# Design review: a nanobody against peptide methionine sulfoxide reductase

The target was peptide methionine sulfoxide reductase from Alphaproteobacteria.

Target sequence: MSDRVEAFLAGLGRLPKGYSEGNHAGRRYGVTLAGSGDGRRRWLYAEELGGSGRISCNIYLDREGKALLRPCEMPLDKVIDFVLGFRAG

Starting nanobody, numbered sequentially along the chain: EVQLVESGGGLVQPGRSLTLSCAASGFTVSTNVMGWYRQAPGKQRELVALIGAEFTLYADSVKGRFTISRDNAKNSIYLQMNSLRPEDTALYYCAKLGYRVTDEIVISAKYWGQGTQVTVSS

Predicted structure:
Amino acid sequence: MSDRVEAFLAGLGRLPKGYSEGNHAGRRYGVTLAGSGDGRRRWLYAEELGGSGRISCNIYLDREGKALLRPCEMPLDKVIDFVLGFRAG
Amino acid sequence: EVQLVESGGGLVQPGRSLTLSCAASGFTVSTNVMGWYRQAPGKQRELVALIGAEFTLYADSVKGRFTISRDNAKNSIYLQMNSLRPEDTALYYCAKLGYRVTDEIVISAKYWGQGTQVTVSS
């Protein structure tokens, strides 16, 4: 469990800010990693190009050291698997 | 039983460097997610950097200037702060993090040190 979460966090850290494109599981995705100027809110959104795949996750970070990563109407594992397998480029 | 003791803070001029240290006892740093946080006067505490077994992560404001590292033999973590700016002035805290995974991931600091003051002023 903790190894998977750490890999996920590392994967999030490697994503370019803003819009980028890449591959996941042999399919092409457009991915947006955006955030507020103060860094307390971020969101990850991905949309399969030419298909129906979608990823949506809100990321909240309070300034007292609590972070919350909340998928939007999808299982957490779906978001984690996407980030672990996504390759920008 | 868990103790975190920060050191290495001081008064420095802009553009200079400092290294902060955090000695941990009561647990093993190499098997835990650790972090550095800071709190400027009148502001809430904010994350600076995290270190886990296989990753590091930095706040955007310090990326490229600060480096978090770990020495397992000394059970310690460090924060190398280069190119310091007046806005880096703050009380810097070492923290041991925990997380819970359900339908979401919750990450929070569970233990804190006393803090070490960094003041960047010309």
């Amino acid at each position: 469990m903790s190894d998977r979460v750490e890999a996920f966090l590392a994967g999030l850290g490697r994503l370019p800010k803003g819009y980028s494109e890449g591959n996941h599981a042999g399919r092409r995705y457009g991915v947006t990693l955006a955030g507020s100027g103060d860094g307390r809110r971020r969101w990850l959104y991905a949309e399969e190009l030419g298909g129906s795949g979608r990823i949506s996750c809100n990321i909240y970070l309070d300034r007292e050291g609590k972070a919350l990563l909340r998928p939007c109407e999808m299982p957490l594992d779906k978001v984690i698997d996407f980030v672990l397998g996504f390759r920008a480029g | 039983e868990v103790q975190l003791v920060e050191s290495g803070g001081g008064l420095v001029q802009p553009g200079r460097s400092l290294t902060l240290s955090c000695a941990a006892s009561g647990f093993t740093v190499s098997t835990n997610v650790m972090g550095w946080y800071r709190q400027a006067p009148g502001k809430q505490r904010e994350l600076v950097a995290l270190i886990g077994a296989e990753f590091t992560l930095y706040a955007d404001s310090v990326k490229g200037r600060f480096t978090i590292s770990r020495d397992n033999a000394k059970n310690s973590i460090y924060l190398q702060m280069n190119s310091l700016r007046p806005e880096d002035t703050a009380l810097y805290y070492c923290a041991k993090l925990g997380y819970r995974v359900t339908d979401e991931i919750v990450i929070s600091a569970k233990y804190w040190g006393q803090g070490t003051q960094v003041t960047v002023s010309s």

All structures and binding outcomes here were predicted by computation, not measured.

## Round 1

The binder received lysine in place of Tyr99 and glutamate in place of Ile107, both in CDR3. Tyr99 had touched target Val5; Ile107 had contacted target Leu9, Ala67 and Leu69, pairing backbones with Ala67.

The change hurt predicted binding badly. No reliable pose emerged, perhaps because a charge suited that nonpolar patch poorly. Like any variant that failed to beat the running best, this one was dropped.

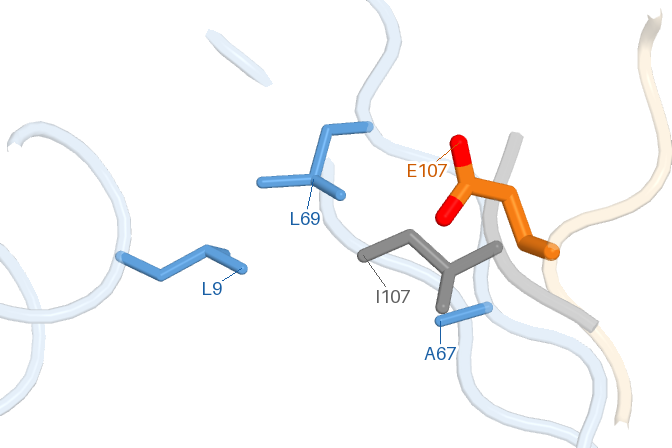
Glutamate (new, orange) in place of Ile107 (old, gray), overlaid on the earlier pose beside target Leu9, Ala67 and Leu69 (blue). Here and below, any dashes link polar atoms that lie close in one sampled model; the text follows the consensus of the predictions, so the two can differ.

## Round 2

Alanine went in place of Glu104, which had touched target Leu68 and salt-bridged Arg70, and tyrosine in place of Ile107, on the nonpolar patch.

The binder was predicted to fall far short of the running best. Its placement was uncertain; the lost charge or tyrosine's bulk could have been responsible.

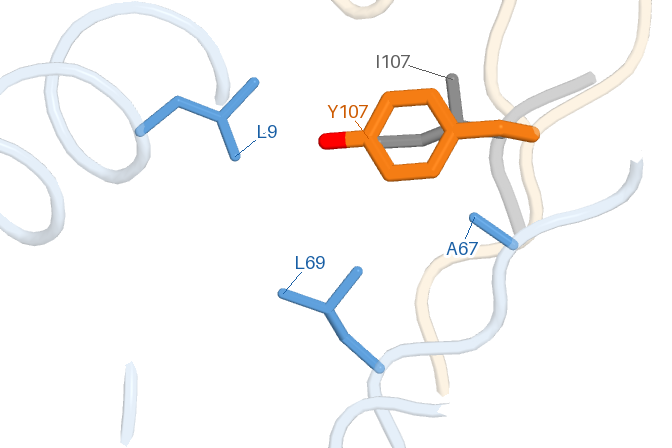
Tyrosine in place of Ile107, with target Leu9, Ala67 and Leu69.

## Round 3

This round put isoleucine in place of Val33 (CDR1) and threonine in place of Val106 (CDR3). The valines had touched target Glu6 and Lys66, respectively.

With these mutations, the binder was expected to bind about equally well. Both contacts persisted, suggesting tolerance for similar beta-branched shapes. Neither mutation was kept.

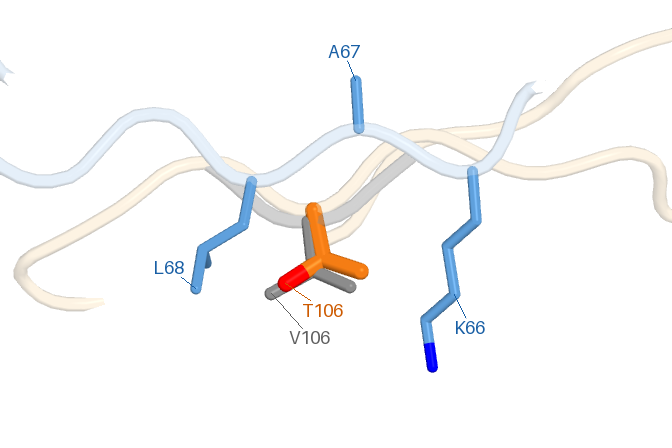
Threonine in place of Val106, with target Lys66, Ala67 and Leu68.

## Round 4

Glycine went in place of Glu54, a CDR2 residue without a steady partner, and leucine in place of Ile107, beside target Leu9, Ala67 and Leu69.

Following these mutations, predicted binding was enhanced, and both were carried forward. Leu107 held target Ala67 and Leu69, backbone pairing included, while Gly54 only grazed the surface. The pose shifted, bringing binder Phe55 onto target Leu12 and Ile59. Glycine's flexibility may have let CDR2 settle, though neither mutation was tested alone.

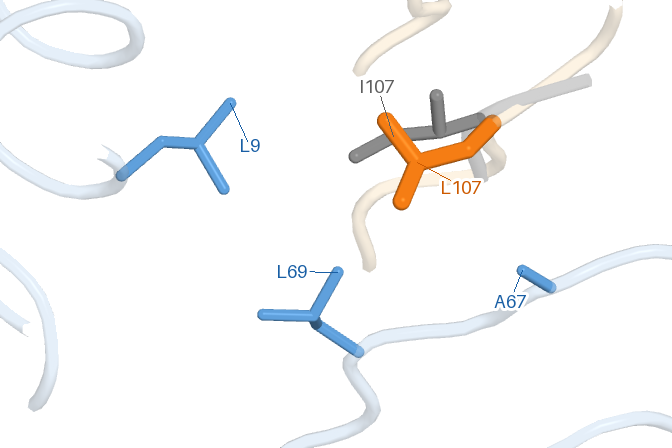
Leucine in place of Ile107, with target Leu9, Ala67 and Leu69.

## Round 5

CDR3 received methionine in place of Val101, which had rested on target Val5, and isoleucine in place of Thr102, which had brushed target Leu76.

In summary, the prediction was a large setback. Met101 reached target Met1 and Leu76 instead, while Ile102 found no steady partner. These contacts did not explain so large a loss.

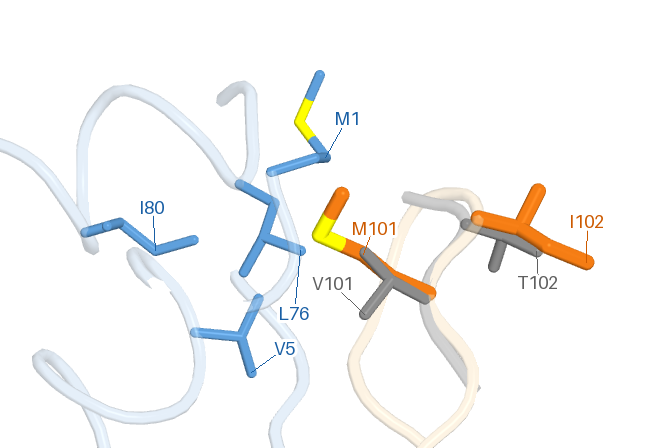
Methionine in place of Val101 and isoleucine in place of Thr102, with target Met1, Val5, Leu76 and Ile80.

## Round 6

Tyrosine went in place of Leu57 (CDR2) and leucine in place of Val106. Leu57 had lain against target strand residues Arg41, Ile59, Tyr60 and Leu61; Val106 had skimmed target Lys66 through Leu68.

The computed verdict was a greatly impaired binder. Leu106 met target Leu68, but Tyr57 merely grazed Arg42, and the shifted pose pulled binder Phe55 off target Leu12 and Ile59. The tyrosine ring probably fitted leucine's site poorly.

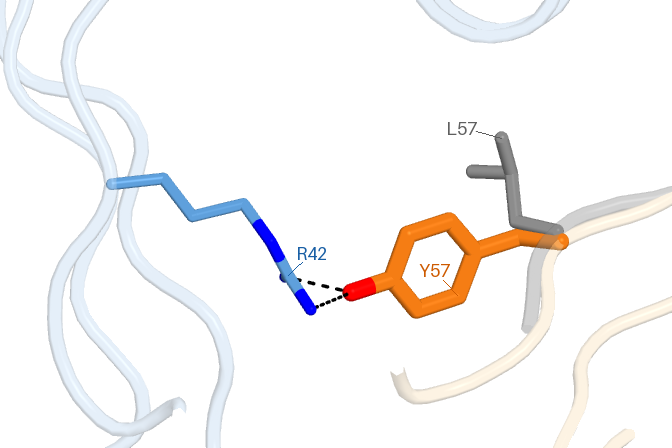
Tyrosine in place of Leu57 near target Arg42, with the old binder overlaid on the new pose.

## Round 7

CDR2 received leucine in place of Gly54 and isoleucine in place of Phe55. Gly54 had made only glancing contacts, whereas Phe55 had engaged target Leu12, Arg42 and Ile59.

The change hurt modelled binding severely. The binder shifted, setting Leu54 against Glu6 and Ile55 against Leu9 and Ala10 on the target's helix. This resembled the starting arrangement, suggesting that CDR2 had lost its newer seat.

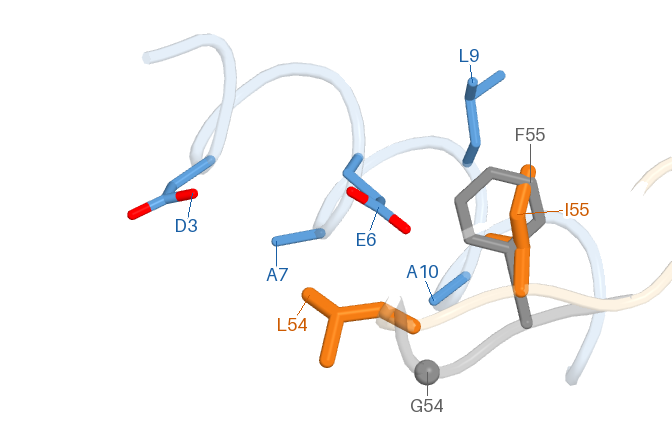
Leucine in place of Gly54 and isoleucine in place of Phe55 near target Glu6, Leu9 and Ala10, with the old binder overlaid on the new pose.

## Round 8

Alanine went in place of Gly52 (CDR2), which had no steady contact, and threonine in place of Asp103 (CDR3), which had brushed target Pro71 and Leu76.

The binder was predicted to outperform the running best, and both mutations were kept. Their own contacts were unchanged, but binder Thr56 gained a backbone hydrogen bond to target Arg42, and binder Glu104 settled against target Leu68. The benefit may have come indirectly, through loop shape.

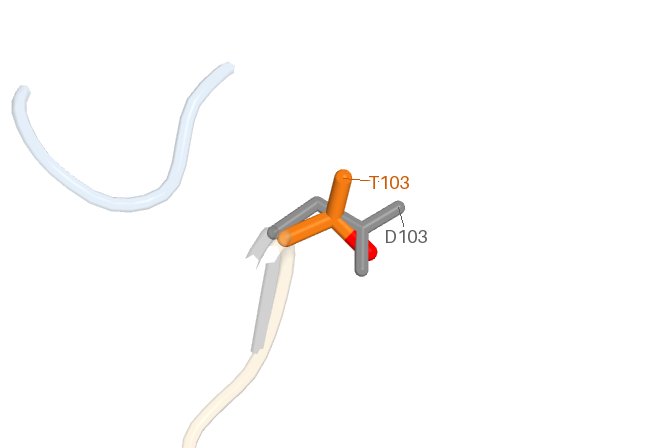
Threonine in place of Asp103, with no target residue near enough to draw.

## Round 9

This round put valine in place of Phe55, which had touched target Leu12, Arg42, Ile59 and Leu69, and tyrosine in place of Ile105 (CDR3). Ile105 had contacted target Phe8, Leu69 and Leu76, pairing backbones with Leu69.

So mutated, the binder was expected to bind far worse. No dependable pose was found. Valine may have underfilled one hydrophobic site, or tyrosine crowded the other.

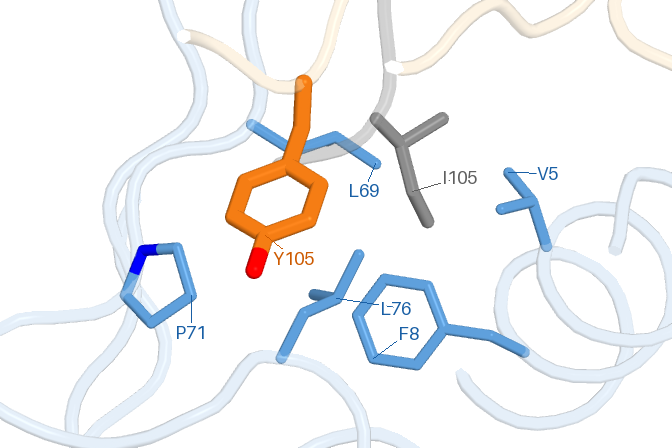
Tyrosine in place of Ile105, with target Phe8, Leu69 and Leu76.

## Round 10

Lysine went in place of Val33, which had grazed target Leu9, and leucine in place of Phe55, which had bridged the target's helix and strands.

Following these mutations, predicted binding was sharply reduced. Lys33 salt-bridged target Glu6 and touched Leu9, while Leu55 kept target Arg42 and Ile59 but lost Leu12 and Leu69. The new charge pair apparently could not replace the ring's reach.

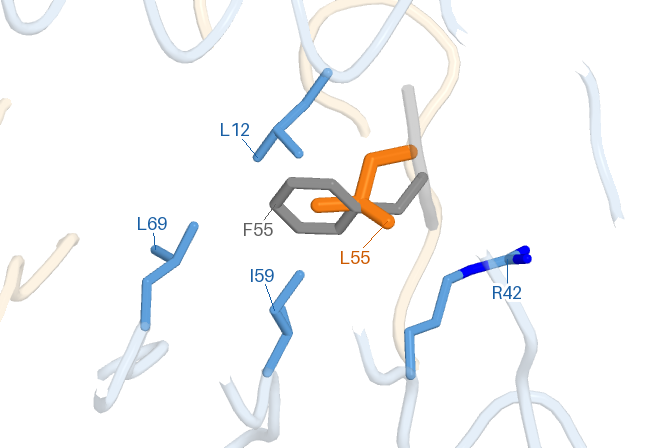
Leucine in place of Phe55, with target Leu12, Arg42, Ile59 and Leu69.

## Round 11

CDR2 received valine in place of Leu50, which had brushed target Ala67, and phenylalanine in place of Leu57, seated on target Arg41 and Ile59 through Leu61.

The prediction amounted to a major setback. Val50 lacked steady contact, and Phe57 met target Arg42 and Leu61 in a shifted pose that cost binder Phe55 and Thr56 their hold on Arg42. As with tyrosine, ring bulk was a plausible cause.

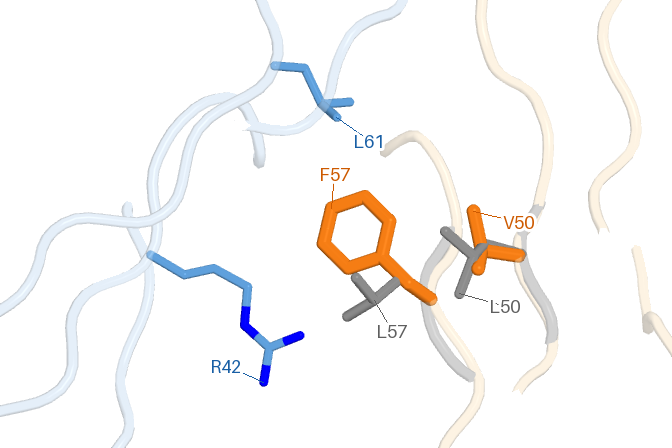
Valine in place of Leu50 and phenylalanine in place of Leu57, with target Arg42 and Leu61 and the old binder overlaid on the new pose.

## Round 12

Valine went in place of Leu57, on the target's strands, and tryptophan in place of Ile105, among target Phe8, Leu69 and Leu76.

The modelled verdict was a severely impaired binder. It could not be placed reliably. Tryptophan may have been too large, or valine too short.

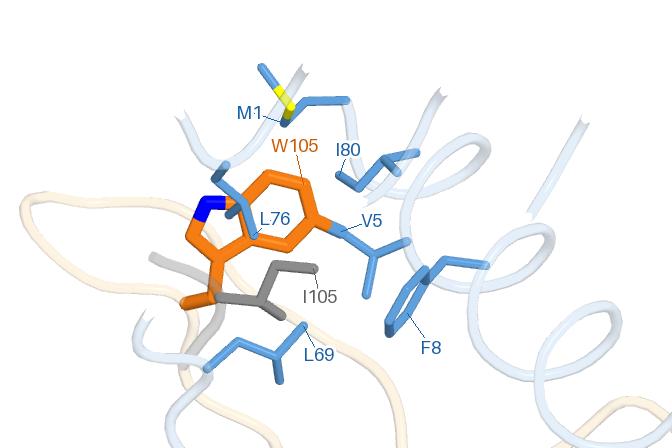
Tryptophan in place of Ile105, with target Val5, Phe8, Leu69 and Leu76.

## Round 13

CDR2 received asparagine in place of Gly54, which had skimmed target Leu12, Gly13 and Leu33, and isoleucine in place of Tyr58, which had leaned on and paired backbones with target loop residue Gly39.

The change hurt predicted binding. Asn54 hydrogen-bonded to the target backbone at Leu12 and Leu15, but binder Phe55 lost Leu12, and Ile58 kept only the backbone pairing. The added bonds seemingly did not repay the lost packing.

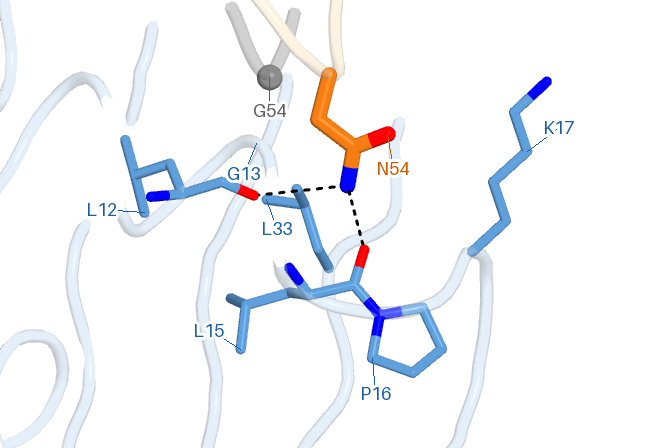
Asparagine in place of Gly54, with target Leu12, Gly13, Leu15 and Leu33.

## Round 14

Threonine went in place of Gly54, with its glancing contacts, and aspartate in place of Tyr99, which had lain along target Ser2, Val5 and Glu6, hydrogen-bonding to Ser2's backbone.

The binder was predicted to underperform the running best by far. Asp99 bonded to target Ser2 and touched Met1 and Val5 but lost Glu6; Thr54 grazed target Ala10 and Arg14. Binder residues 55 through 57 all lost contacts, again suggesting that a side chain at 54 disturbed CDR2.

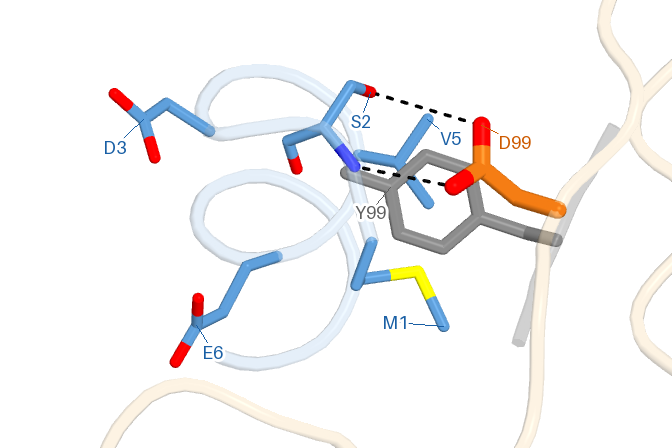
Aspartate in place of Tyr99, with target Met1, Ser2, Val5 and Glu6.

## Round 15

This round put tyrosine in place of Leu57, on the target's strands, and glycine in place of Glu104, the partner of target Leu68 and Arg70.

With both mutations, the binder was expected to bind much worse. The pose shifted, Tyr57 held only target Leu61, and the salt bridge vanished. Binder Phe55 was again dislodged, consistent with a poorly fitting ring at 57.

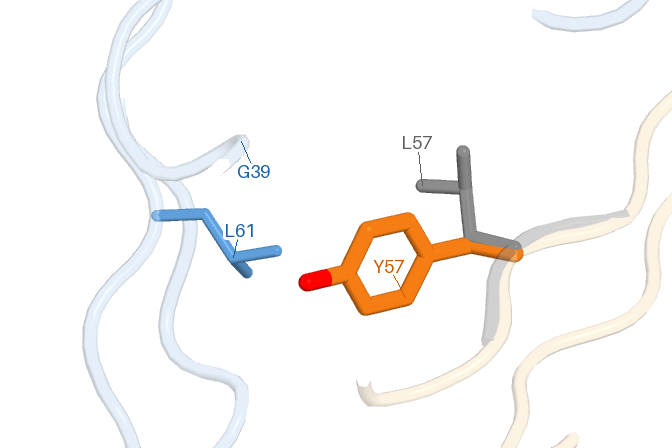
Tyrosine in place of Leu57 near target Gly39 and Leu61, with the old binder overlaid on the new pose.

## Round 16

Glutamine went in place of Glu104, salt-bridged to target Arg70, and proline in place of Val106, which had touched target Lys66.

Following these mutations, computed binding was greatly reduced. Gln104 kept target Leu68 but lost Arg70, and Pro106 only brushed target Lys66 and Ala67. The missing charge may have mattered, or proline may have strained the binder's paired strand.

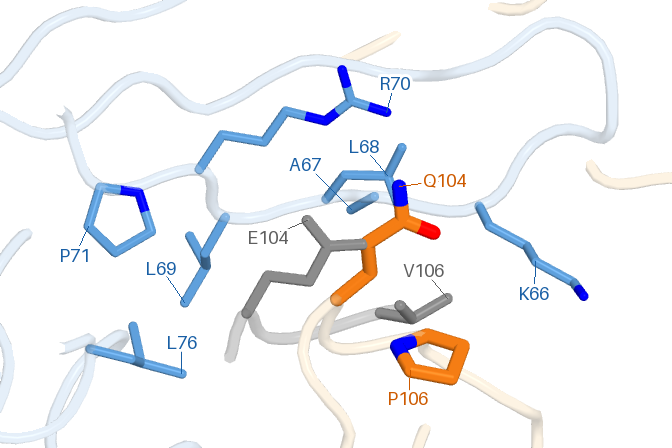
Glutamine in place of Glu104 and proline in place of Val106, with target Lys66, Ala67, Leu68 and Arg70.

## The final design

The overall best came from round 8 and carried Ala52, Gly54, Thr103 and Leu107. It had a confidently modelled interface and was predicted to bind far better than the start.

Final sequence: EVQLVESGGGLVQPGRSLTLSCAASGFTVSTNVMGWYRQAPGKQRELVALIAAGFTLYADSVKGRFTISRDNAKNSIYLQMNSLRPEDTALYYCAKLGYRVTTEIVLSAKYWGQGTQVTVSS

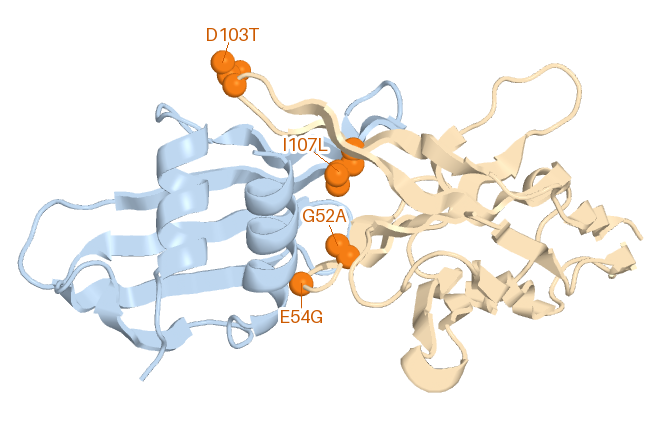
The final complex, with the target pale blue, the binder pale orange and the mutated side chains as orange spheres.

## What this target wants

The predictions favored two largely hydrophobic anchors. In CDR3, aliphatic Ile105 and Leu107 paired backbones with target Leu69 and Ala67, beside an acidic residue at 104 for target Arg70 and a small beta-branched one at 106. In CDR2, they favored glycine at 54, phenylalanine at 55 to span helix and strands, and leucine at 57. Around these, binder Thr56, Tyr58, Asp60 and Tyr99 made polar links to target Arg42, Gly39, Arg40 and Ser2, respectively.

The predictions disfavored variants with aromatic rings at 57, 105 or 107, charge at 99 or 107, a side chain at 54, a smaller residue at 55, a neutral one at 104, or proline at 106. Because every round paired its mutations, each single-position preference remained an inference.